Scientist: The target is a DUF2147 domain-containing protein from Hyphomicrobiales, or possibly one domain of it: MTTTLSMGAGRTGLAALAALLILGAGPASADPAGQWTTPKARVKISDCGGGLCATVIALNEPNDADGQPKVDRNNPDKAKQNRPIIGLSILTGMKPSGDQWLGRIYNPEDGRTYKAYVTEQGGALKVQGCALGGLVCKTQVWKRG

The starting minibinder is: DEELIREALEAINEIAEETSDPDEAKERFEPVFEEIADEHGLEEDDREDLLREMIRVLEEVLRFNKYEFQ

All structures and binding outcomes here come from computational prediction, with nothing measured in an assay.

The first step changes the binder's R to M at position 28. What happens?

Colleague: Predicted binding stays about the same. This position is in the second helix, where neither side chain makes steady contact with the target. The starting design remains the incumbent, the best so far.

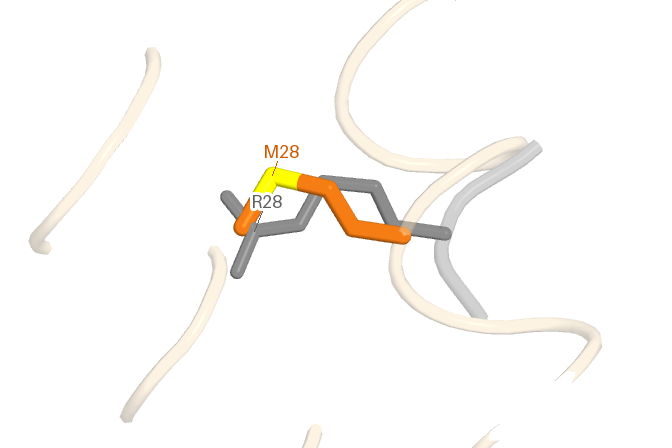
R to M at position 28, with no target residue near enough to draw; close-ups show the old side chain in gray, the new in orange and target residues in blue. These views use one predicted model apiece and draw its polar contacts as dashes; a bond that most other predictions lack is treated as absent in the text.

Scientist: What about F to I at position 69, in the binder's C-terminal loop?

Colleague: That is predicted to impair binding, so F69 stays. It rests against the target's I105, N107, Y114, G129 and K138, and has a backbone hydrogen bond with Q140. The isoleucine variant cannot be placed reliably, so its contacts are unknown. A broad, flat ring probably covers this patch better than a smaller, branched side chain.

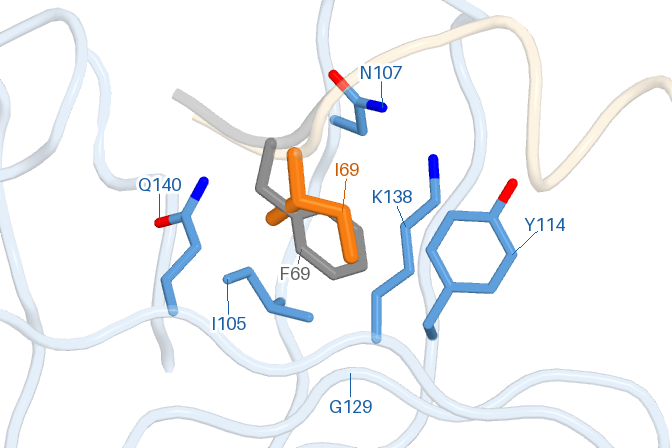
F to I at position 69, with target residues I105, N107, Y114, G129, K138 and Q140.

Scientist: And Q to G at position 70, the end of the chain?

Colleague: The prediction is impaired binding, and the change is dropped. The binder's Q70 lies against the target's P108, hydrogen bonds to E109, and has hydrogen bonds involving backbone with T38 and K40. Glycine yields no dependable pose. Removing the side chain and adding flexibility may leave the tail poorly anchored.

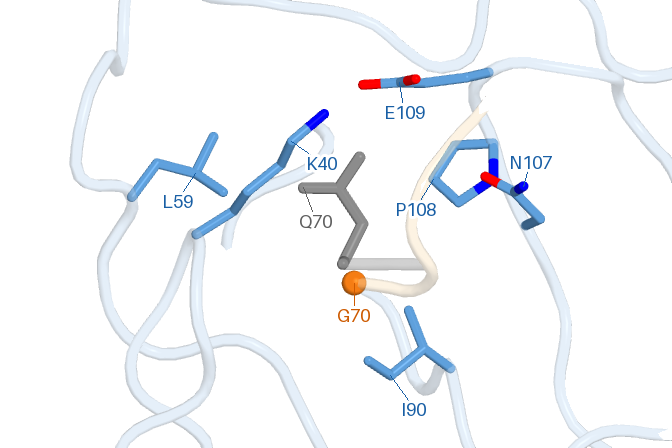
Q to G at position 70, with target residues K40, L59, I90, N107, P108 and E109.

Scientist: In the same loop, how does E to W at position 68 fare?

Colleague: It is predicted to impair binding. The binder's E68 has a backbone hydrogen bond with the target's N107. Tryptophan instead settles against the target's I105, G129, K138 and Q140, much of the surface used by the binder's F69, which loses its contact with I105. The binder's N65 gains contact with the target's K138, but the binder's F64 and Y67 lose their backbone hydrogen bonds with that lysine. The large ring seems to compete with its neighbor and disturb the loop. The incumbent stands.

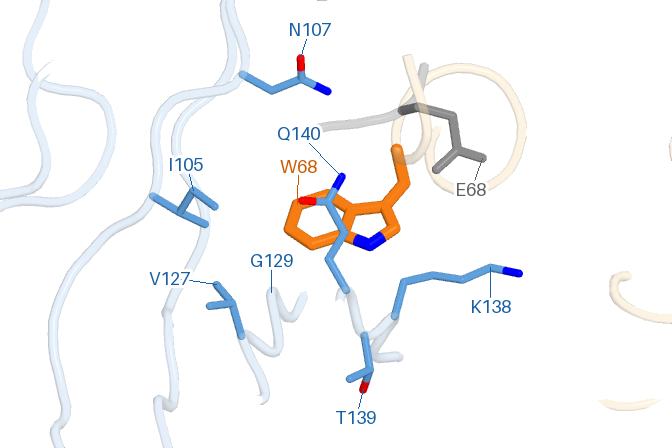
E to W at position 68, with target residues I105, N107, V127, G129, K138, T139 and Q140.

Scientist: What does F to T at position 69 do?

Colleague: It is predicted to impair binding severely and is discarded. No trustworthy pose emerges. Threonine is small and partly polar, so it presumably replaces little of the ring's contact with the target's I105 and Y114.

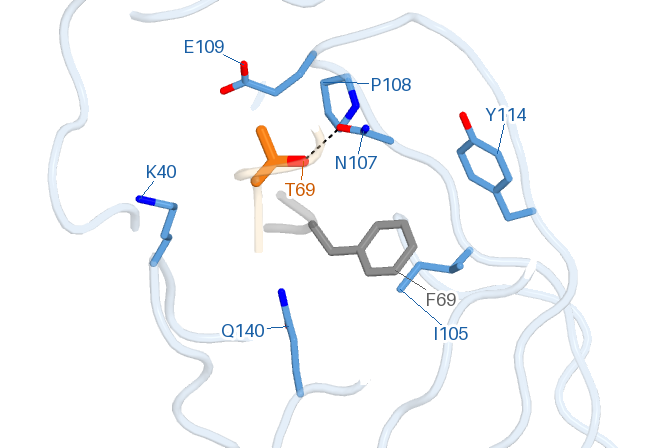
F to T at position 69, with target residues K40, I105, N107, P108, E109, Y114 and Q140.

Scientist: Suppose we change F to R at position 64, in the third helix.

Colleague: Predicted binding is greatly impaired, so F64 stays. Its ring nestles among the target's Y114, G129, C130, A131, V136, C137 and K138, and it has a backbone hydrogen bond with K138. The arginine variant's placement is uncertain. A likely cost is trading a ring suited to this largely nonpolar surface for a positive charge near the target's lysine.

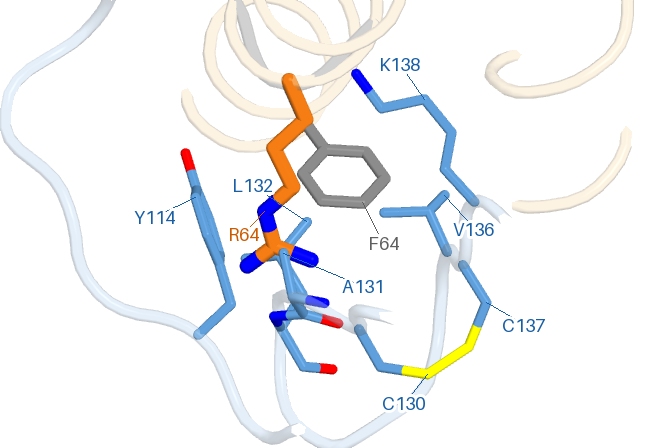
F to R at position 64, laid onto the earlier design's pose, with target residues Y114, C130, A131, L132, V136, C137 and K138.

Scientist: How about F to L at position 69?

Colleague: Leucine is also predicted to impair binding, though less than threonine, and is not kept. Its pose is too uncertain to read. Together, the variants here suggest that nonpolar bulk helps, but that the target's patch around I105 and Y114 prefers the size and flatness of an aromatic ring.

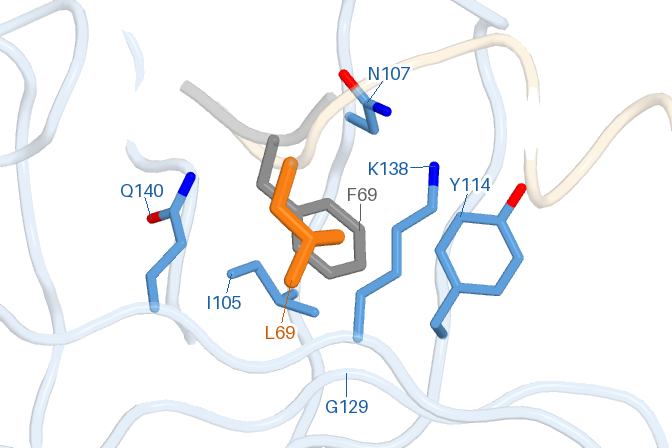
F to L at position 69, with target residues I105, N107, Y114, G129, K138 and Q140.

Scientist: And E to A at position 68?

Colleague: That change is predicted to impair binding, with no reliable pose, so E68 remains. The contacts don't explain it, since alanine could in principle keep the backbone hydrogen bond with the target's N107. With both a larger and a smaller replacement faring worse, glutamate may contribute through its charge or the loop's shape.

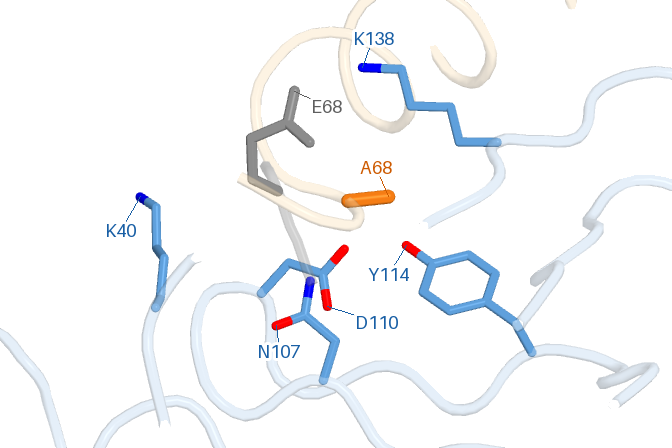
E to A at position 68, with target residues K40, N107, D110, Y114 and K138.

Scientist: What comes of E to Q at position 60, in the third helix?

Colleague: Binding is predicted to be essentially unchanged. Both side chains lean on the target's L132. They are similar in shape, and that contact apparently needs no charge. The incumbent keeps E60.

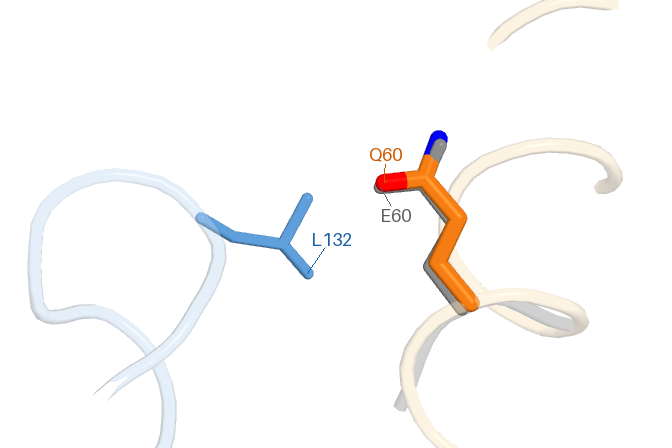
E to Q at position 60, with target residue L132.

Scientist: On the same helix, what about V to T at position 57?

Colleague: It makes little difference to predicted binding and is not carried forward. Valine only grazes the target's L132 and L135, while threonine just brushes L132. Such marginal contact probably leaves little to lose by adding a hydroxyl.

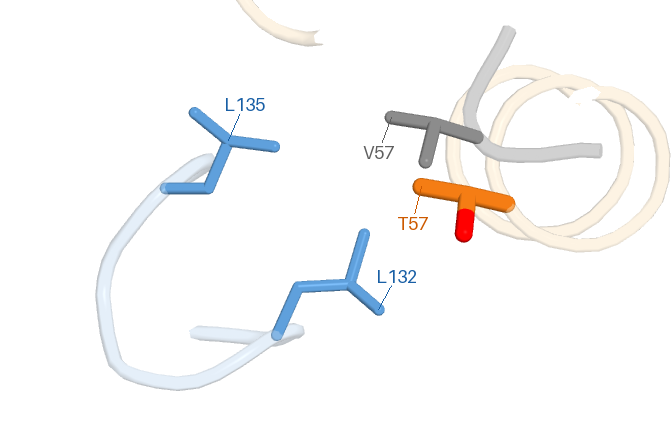
V to T at position 57, with target residues L132 and L135.

Scientist: How does Q to E at position 70 turn out?

Colleague: It is predicted to impair binding and is set aside. The variant has no convincing pose. Glutamine hydrogen bonds to the target's E109, whereas glutamate would bring a like charge toward it. A charged group may also sit poorly beside the target's P108.

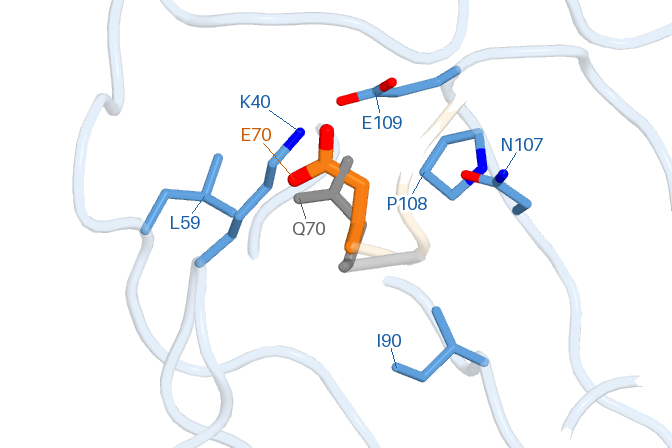
Q to E at position 70, with target residues K40, L59, I90, N107, P108 and E109.

Scientist: And Q to L at position 70?

Colleague: Leucine is predicted to improve binding, and this design becomes the incumbent. The hydrogen bond with the target's E109 goes, but those involving backbone with T38 and K40 remain. The side chain still meets the target's P108 and now also presses against K40, L59 and I90. Covering this mostly nonpolar pocket appears to be worth more than the lost polar contact.

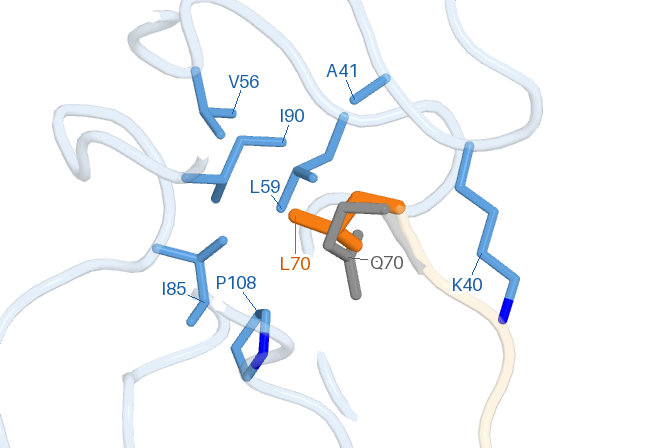
Q to L at position 70, with target residues K40, A41, V56, L59, I85, I90 and P108.

Scientist: From there, what about L to M at position 70?

Colleague: Predicted binding holds roughly level, so L70 stays. Methionine keeps the hydrogen bonds with the target's T38 and K40 and the contacts with I90 and P108, while trading side-chain contact with K40 and L59 for V56 and I85. The pocket seems to accept either nonpolar shape.

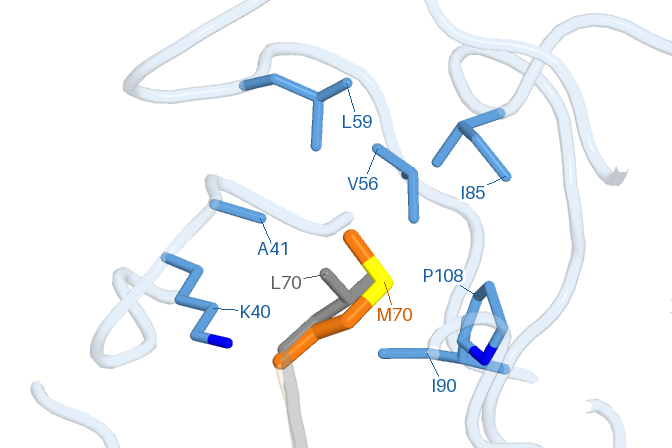
L to M at position 70, with target residues K40, A41, V56, L59, I85, I90 and P108.

Scientist: What happens with N to V at position 13, in the first helix?

Colleague: That is predicted to improve binding greatly. Asparagine hardly reaches the target's L135 and V136, whereas valine sits firmly against both. Replacing a polar amide with a compact hydrocarbon probably extends the nonpolar contact that the binder's L9 and V61 already make with those residues. The new incumbent carries V13 and L70.

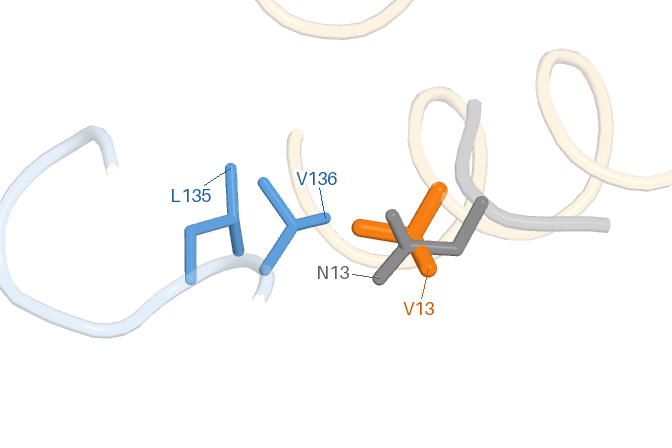
N to V at position 13, with target residues L135 and V136.

Scientist: On that design, what does L to R at position 70 do?

Colleague: It is predicted to impair binding sharply, and leucine is retained. The hydrogen bonds with the target's T38 and K40 disappear, as does the close fit against L59, I90 and P108. Arginine only skims the target's T38, K40, A41, I90, N107, P108 and Q140. As with glutamate, a charged side chain seems ill suited to this pocket.

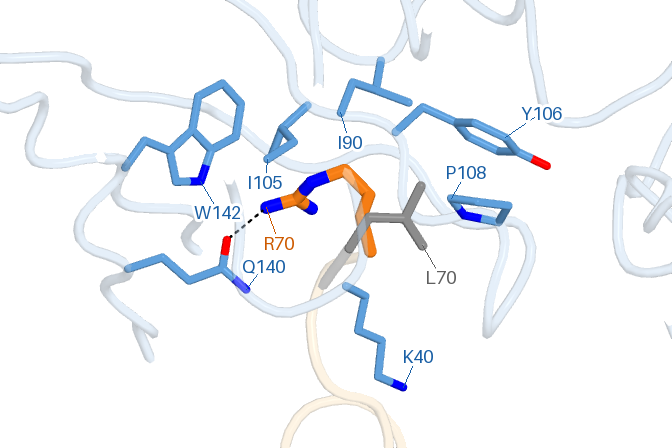
L to R at position 70, with target residues K40, I90, I105, Y106, P108, Q140 and W142.

Scientist: And R to A at position 47, in the third helix?

Colleague: Predicted binding is much as before. Neither residue has lasting contact with the target, which probably explains the indifference. The incumbent is unchanged.

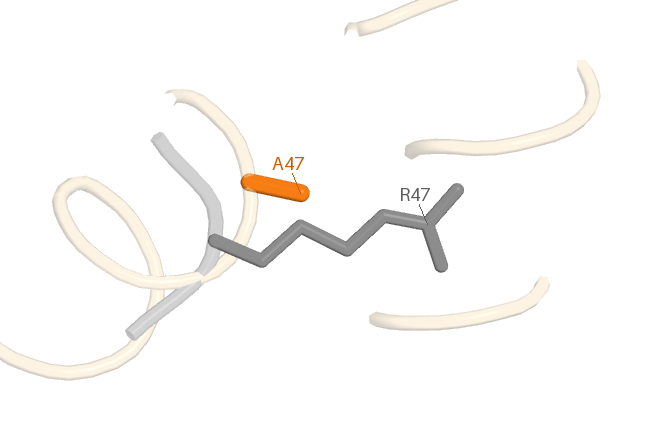
R to A at position 47, with no target residue near enough to draw.

Scientist: Which design is best overall?

Colleague: The one combining Q to L at position 70 with N to V at position 13. It is predicted to bind far better than the start, and its interface is modelled with confidence. Its sequence is: DEELIREALEAIVEIAEETSDPDEAKERFEPVFEEIADEHGLEEDDREDLLREMIRVLEEVLRFNKYEFL

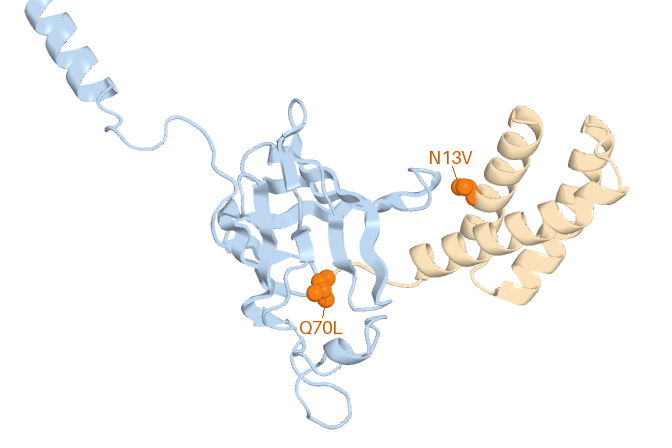
The whole final complex, with the target in pale blue, the binder in pale orange and side chains that differ from the start as orange spheres.

Scientist: So what does this target want from a binder?

Colleague: The predictions favor nonpolar side chains matched in shape to each patch. The binder's F64 and F69 supply aromatic rings against the target's strands around Y114, G129 and K138. Position 70 favors leucine or methionine in the pocket by the target's I90 and P108. Valine at position 13, alongside the binder's L9 and V61, covers the target's L135 and V136.

Hydrogen bonds involving backbone tie the binder's F64 and residues 67 to 70 to the target's T38, K40, N107, K138 and Q140, and appear worth preserving, as does glutamate at position 68. The binder's E60 forms a salt bridge with the target's R112 in the final model, though removing its charge from the starting design has little predicted effect. Binder positions 28, 47 and 57 tolerate the changes tried.

The predictions argue against arginine at binder position 64, tryptophan or alanine at 68, smaller nonaromatic side chains at 69, and glycine or either charge at 70.